Substitutions in a nanobody designed against SigE

Our target is the bacterial ECF RNA polymerase sigma factor SigE, with this sequence: MHDREREERLNDWLNRHEGLLVKVARSFTRTSHDQDDLIQEISFQLWKSIPGYQPRVAESTWVYRVAFYTAINWSRKERSREERVRELRDKPPPNERSGPPDQRLEWLYDQIARMEPIDRSLTLLVLDGRSYREMSETLGISESNVGVRINRLKKRLTNQLERGDDHEL

The starting nanobody, numbered sequentially rather than by an antibody scheme, is: QWQLVESGGGLVQAGGSLRLSCTASGFTFRIFRMGWYRQTAGNEREWVAFISSIGNTKYADSVKGRFTISRDNAKNTVYLQMNSLKPEDTAVYYCAAEHRKLGLTSWGQGTPVTVSS

Modelled complex:
Amino acid sequence: MHDREREERLNDWLNRHEGLLVKVARSFTRTSHDQDDLIQEISFQLWKSIPGYQPRVAESTWVYRVAFYTAINWSRKERSREERVRELRDKPPPNERSGPPDQRLEWLYDQIARMEPIDRSLTLLVLDGRSYREMSETLGISESNVGVRINRLKKRLTNQLERGDDHEL
Amino acid sequence: QWQLVESGGGLVQAGGSLRLSCTASGFTFRIFRMGWYRQTAGNEREWVAFISSIGNTKYADSVKGRFTISRDNAKNTVYLQMNSLKPEDTAVYYCAAEHRKLGLTSWGQGTPVTVSS
């Protein structure tokens, strides 16, 4: 593939899928600095993936697979780093938020950030309107496993809403 | 092989405006975080602003509300629009391209900006 075609493909993918990529990066990081680093890593992995993209695979499935696997690997590295830092005594986490906060949306992202990485990924795919089959193809788990996990997540979130205020998503 | 070339610096009166440009060649511009730094004599370079590959921006507190970073991925160019300039903004301004995973950081030669009282 020519470098120009590869650059055009990357630009198209990043522009078309920007909303999900930002949500993934926000959900898998704690600071805006780390969010930007994860976005940069996802962009690089997408660039690397272009020669292997086969058109019979849906573009969104391919892009989302690269993004979520990159973010999951990122969170594993951050967990290991945080465990070593905690043993040396902690710093307070930075709280740098940009733009006006949406309190209902911030609550939802806080709940997502507390999930295991695979469940976090499934939740974001549900919010993006993906089918169980698309989720299965994106994350490499069976549709029955997707179904079991989503049912568990829905029960968990429903219980949280019933105990909390009258928030609606 | 990697080249960053800054332009647009000069002499301007306090309260005035300048637009800096930085054109990249030699590697895929789109995957890089782009930024502007500035340096006065005898001091370390100070971060001014950066912009991610998808257009997210951040600014140093000293320039928020006065400076705007932008990028044109089709032209491999990053810009810094500087408004309401103060004498304290006098420095040599450097464009930088960074990819933390690859450990790559590239700098331009710098463009001098002088803001007179």

Every structure and binding outcome here is computed, and nothing has been measured.

We begin with R30D. In the nanobody's CDR1, R30 lies against the target's L10, N11 and L14 and hydrogen bonds to N11 and N15. The variant is predicted to bind worse, so the starting design remains the current lead. No reliable pose emerges, but aspartate may be too short to cover this stretch of helix.

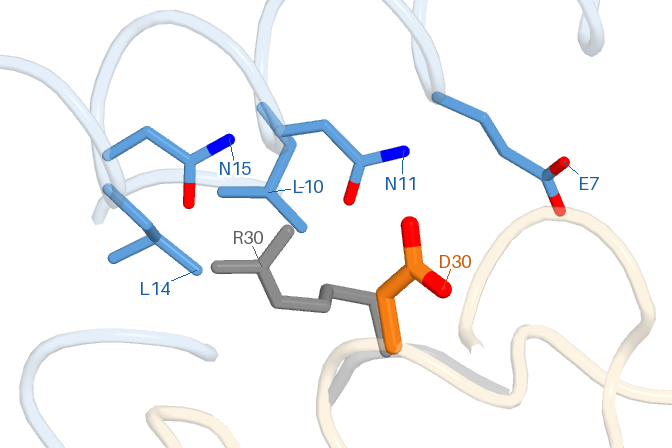
R30D overlaid on the earlier pose, with the old side chain gray, the new one orange, and target residues E7, L10, N11, L14 and N15 blue. These views use one predicted model apiece and draw its polar contacts as dashes; the discussion ignores those that don't recur across predictions.

Next is R33S, replacing an arginine that forms a salt bridge with the target's D37 and a hydrogen bond with Q40. Predicted affinity is about the same, and we keep the arginine. Serine only grazes Q40, but the pose shifts and the binder's R30 pairs with the target's E18. Such new contacts may offset the losses.

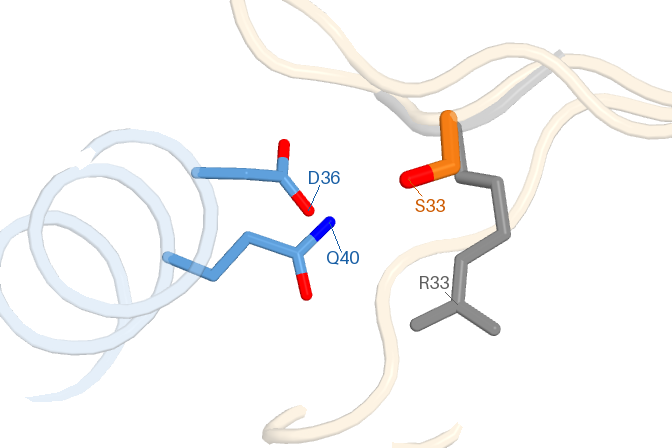
R33S near target D36 and Q40, with the old binder overlaid on the new pose.

Round three tries R30S, again replacing the side chain that spans the target's L10, N11, L14 and N15. This is expected to hurt, and we drop it. The binder cannot be placed with confidence. Since serine is neutral, lost reach may matter more here than an added negative charge.

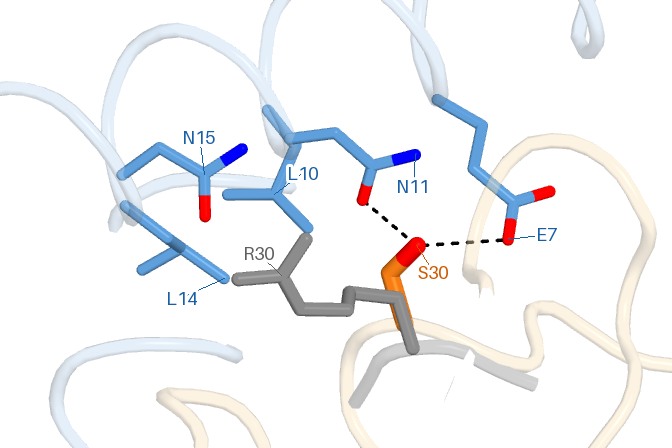
R30S beside target E7, L10, N11, L14 and N15.

Now take I31N+S53L. The binder's I31 rests on the target's S43 and F44, while S53, in CDR2, hydrogen bonds to that same S43. The predicted effect is negative, so neither is kept. There is no dependable pose, and the cost could come from lost hydrophobic contact, the missing hydroxyl, or both.

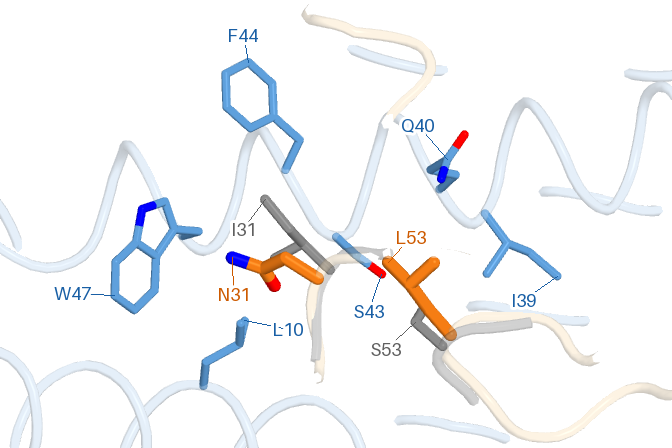
I31N+S53L overlaid on the earlier pose, near target I39, Q40, S43 and F44.

With R30E+F32S, we change the arginine by the target's N11 and L14, along with a phenylalanine that only brushes the target's Q40. Predicted affinity decreases, and the current lead stands. The pose is uncertain. The result fits the earlier losses at position 30, though removing the aromatic ring could also unsettle CDR1.

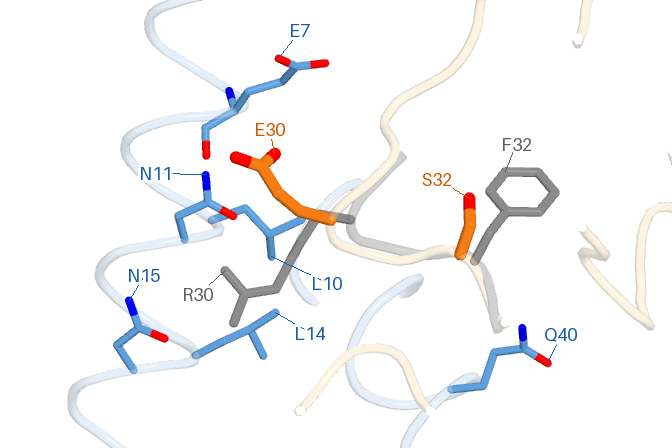
R30E+F32S overlaid on the earlier pose, near target N11, L14, N15 and Q40.

R30S+R100D combines a familiar substitution with one in CDR3. There, R100 forms a salt bridge with the target's D37 and hydrogen bonds to H33 and, through its backbone, Q40. The pair is predicted to bind worse and is set aside, again without a trustworthy pose. Aspartate might repel D37, but R30S alone could account for the outcome.

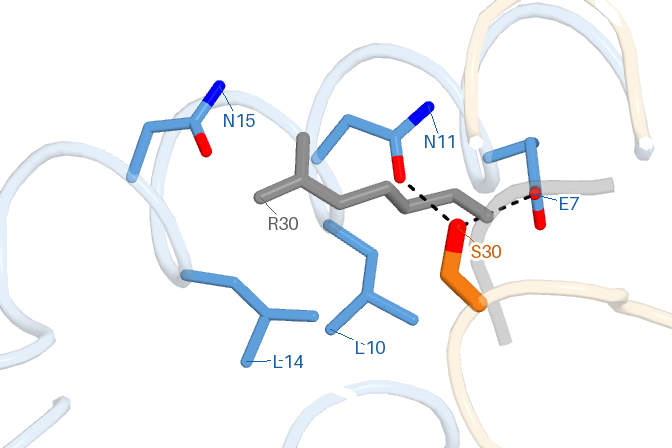
The R30S substitution of this pair, with target E7, L10, N11, L14 and N15.

Round seven is H99L+K101R. The binder's H99 sits against the target's Q40 and F44, and K101 makes a salt bridge with the target's E41. Predicted affinity increases, and both substitutions enter the current lead. L99 touches the same partners, while R101 keeps the bridge and reaches F44, which the binder's L102 releases. Better coverage of that aromatic ring plausibly outweighs having R101 near the target's positive K48 and K77, though this round cannot divide the credit.

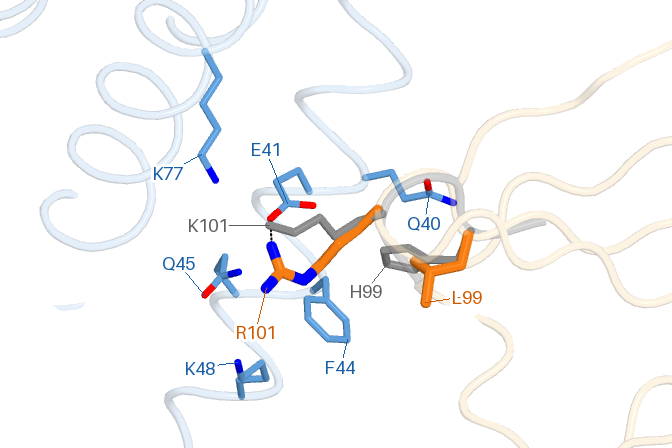
H99L+K101R among target Q40, E41, F44, Q45, K48 and K77.

From there we try T28D+L99S. The binder's T28 contacts the target's E7 and W47, and L99 contacts the target's Q40 and F44. Predicted binding is essentially unchanged, so the pair is not adopted. In a shifted pose, D28 skims the target's N11 and L14, and S99 hydrogen bonds to Q40. New packing by the binder's I31 and F32 may compensate for lost CDR3 contacts.

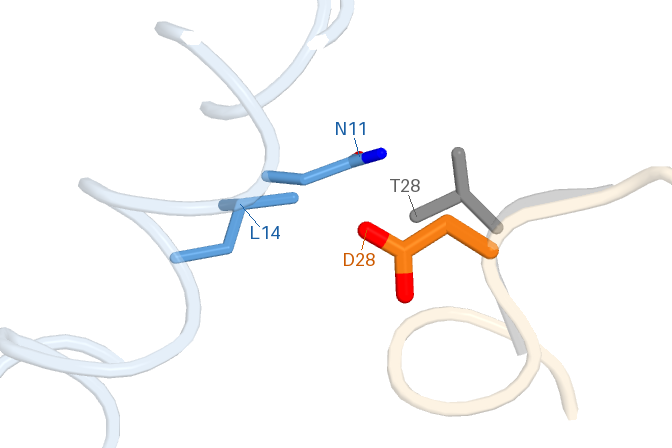
T28D near target N11 and L14, with the old binder overlaid on the new pose.

What about T28W, at that same spot beside the target's E7 and W47? It is predicted to bind far worse, and threonine stays. No convincing pose is found, so we can only suspect that the bulky indole has too little room.

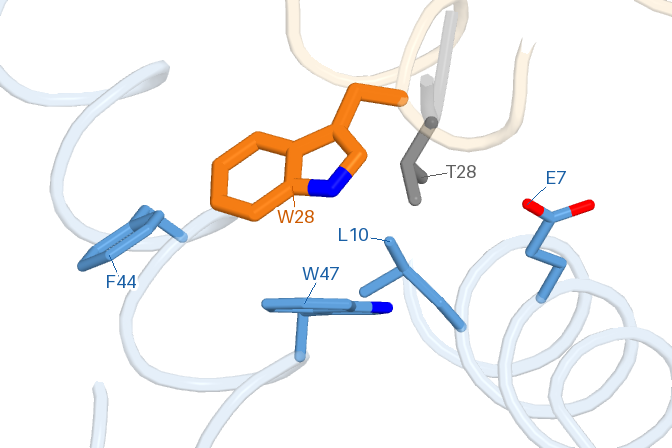
T28W overlaid on the earlier pose, with target E7, L10, F44 and W47.

Round ten brings E98Y+R100Y. Both old residues hydrogen bond to the target's Q40 through their backbones, and R100 also pairs with the target's D37. The change is expected to hurt and is discarded. The backbone bonds survive and Y100 lies against the target's D37 and W74, but the salt bridge is gone, and the binder's L99 leaves the target's F44. Aromatic contact probably fails to repay those losses, although either tyrosine could be responsible.

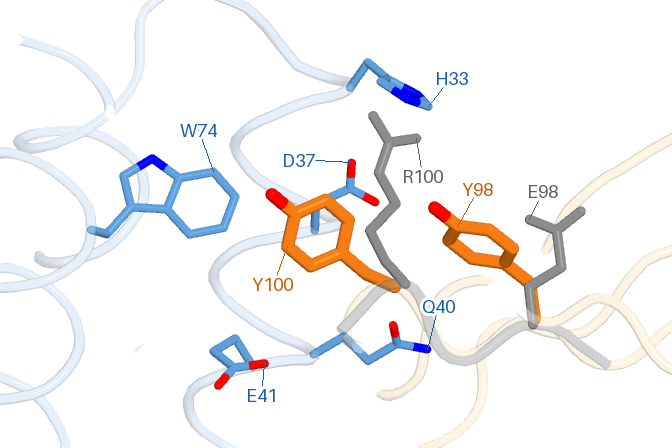
E98Y+R100Y with target H33, D37, Q40, E41 and W74.

In R30K+R100L, we replace one arginine that bonds to the target's N11 and N15 and another that pairs with its D37. Predicted affinity decreases sharply, and both arginines stay. With no reliable pose, the reason is a guess: leucine cannot form the salt bridge, and lysine lacks arginine's broad, flat end.

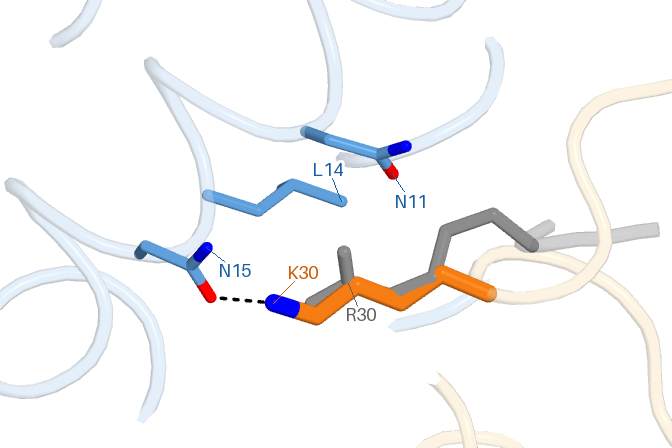
The R30K substitution of this pair, with target N11, L14 and N15.

Now consider R100K alone, at the residue that pairs with the target's D37 and offers its backbone to Q40. The predicted effect is positive, and K100 joins the current lead. Lysine keeps the same packing, salt bridge and backbone bond. Positive charge seems to suit this acidic neighbor, but the contacts do not explain why lysine is preferred.

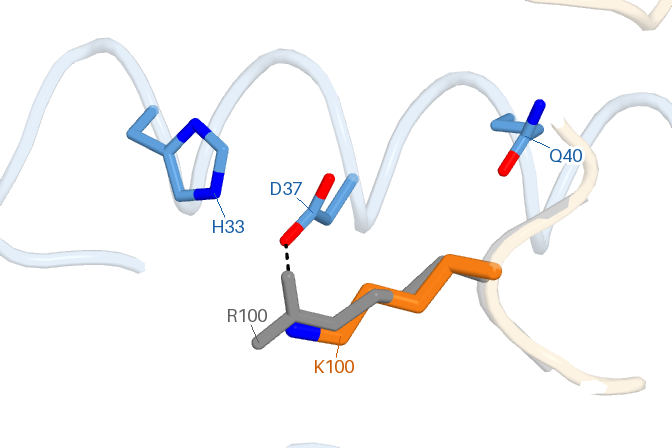
R100K beside target H33, D37 and Q40.

We move to CDR2 for I54S, where the isoleucine leans on the target's I39. This variant is predicted to bind far worse, so I54 remains. Serine hydrogen bonds to the target's D36 and the backbone of S32, but the pose shifts, and CDR1 loses contacts with the target's L14, N15 and W47 while gaining others at N11. The new hydrogen bonds apparently cannot replace a hydrophobic anchor.

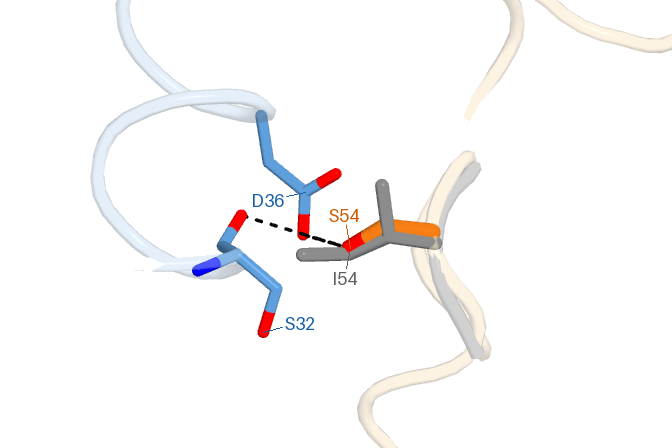
I54S near target S32 and D36, with the old binder overlaid on the new pose.

Round fourteen, L99H, restores histidine where leucine touches the target's Q40 and F44. Predicted affinity decreases, and the current lead is unchanged. Histidine keeps Q40 but loses F44, and the binder's T28 loses a hydrogen bond to the target's W47. In this pose, leucine seems the better partner for the phenyl ring.

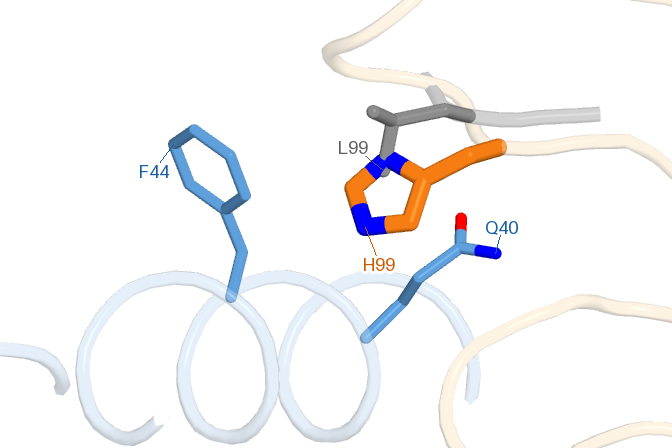
L99H beside target Q40 and F44.

Then comes R30W+L99H. In the current lead, R30 bonds to the target's N11 and N15 and touches L14, while L99 rests on the target's Q40 and F44. The pair is predicted to bind better, and both are carried forward. The pose shifts, with W30 lying across the target's L14, E18, L21, V22 and I39 and hydrogen bonding to the backbone of L14. H99 now hydrogen bonds to the target's Q40 and S43. Because L99H alone is expected to hurt, the gain points to tryptophan, whose large ring probably covers this mostly hydrophobic patch better than arginine can.

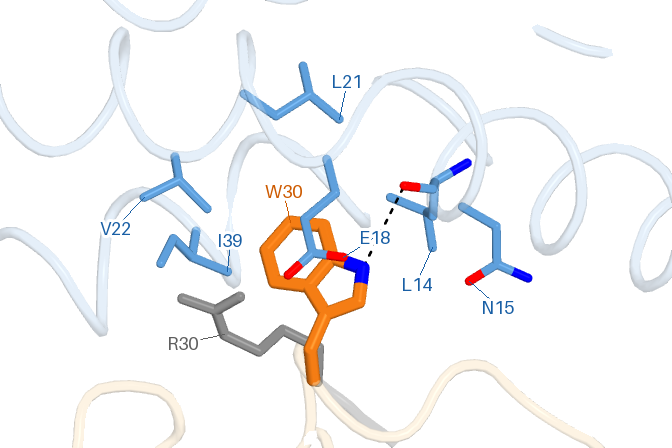
R30W among target L14, N15, E18, L21, V22 and I39, with the old binder overlaid on the new pose.

Next we try S53P. The binder's S53 now hydrogen bonds to the target's D36 through both side chain and backbone. The predicted effect is negative, and serine stays. Proline contacts the target's D36 and I39, but has neither a hydroxyl nor a backbone NH to donate. That likely explains the cost, together with a lost salt bridge between the binder's R33 and D36.

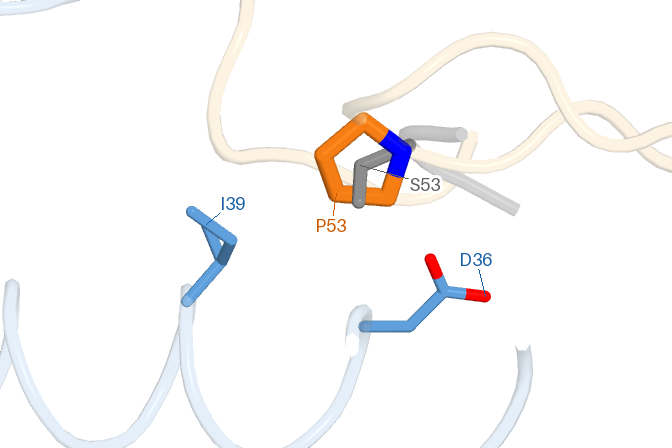
S53P beside target D36 and I39.

I31V+S53P changes that serine again, along with an isoleucine that touches the target's L14 and I39 and bonds to Q40 through its backbone. The pair is predicted to bind worse and is not kept. Valine preserves the isoleucine's contacts, while proline again gives up the hydrogen bonds to D36, making it the likelier cause.

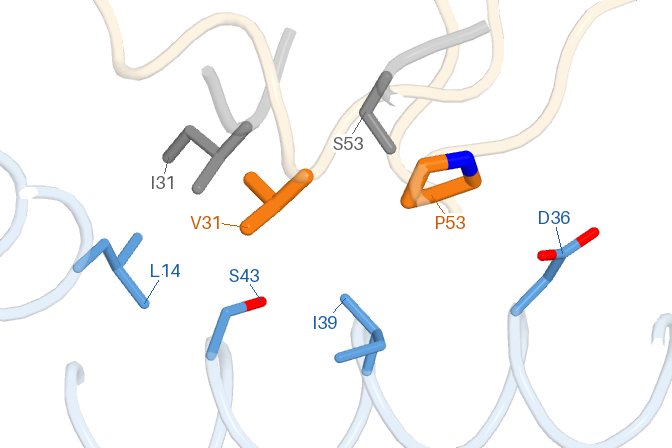
I31V+S53P with target L14, D36, I39 and S43.

The best design overall is therefore the one from round fifteen, carrying R30W+R100K+K101R, with position 99 back at histidine. It is predicted to bind far better than the start, and its modelled interface is moderately confident. Its sequence is: QWQLVESGGGLVQAGGSLRLSCTASGFTFWIFRMGWYRQTAGNEREWVAFISSIGNTKYADSVKGRFTISRDNAKNTVYLQMNSLKPEDTAVYYCAAEHKRLGLTSWGQGTPVTVSS

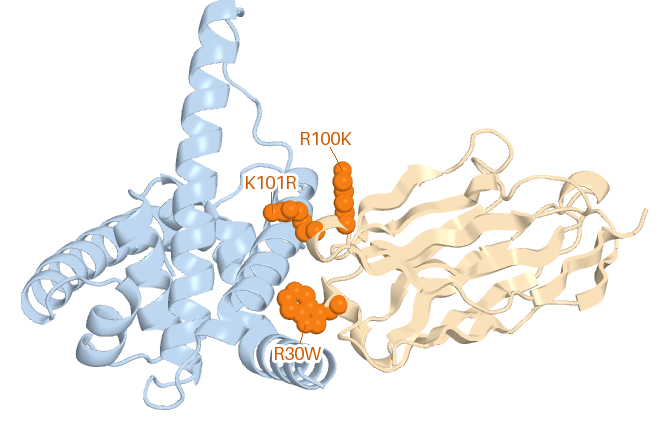
The whole final complex, with the target pale blue, the binder pale orange and side chains that differ from the start as orange spheres.

So what does SigE want from a binder? At its hydrophobic patch of L14, L21, V22 and I39, the predictions favor tryptophan at binder position 30, with an aliphatic side chain at 31 and a compact threonine at 28. In CDR2, they favor a hydrogen bond donor at 53, facing the target's D36, and a hydrophobic isoleucine at 54.

Near the target's acidic residues they favor positive charge. The binder's R101 pairs with E41, and its R33 with D36 and D37, although R33 appears replaceable in the starting pose. Lysine is preferred at 100, even though it retains only its backbone bond to the target's Q40 in the final model. Position 99 depends on the pose, with leucine against the target's F44 in one and histidine bonding to Q40 and S43 in the other, where the binder's R101 and L102 cover F44.

The predictions argue against small or acidic residues at 30, tryptophan at 28, proline at 53 and serine at 54. Giving up the positive charge at 100 also looks unfavorable, though we see that only alongside other substitutions.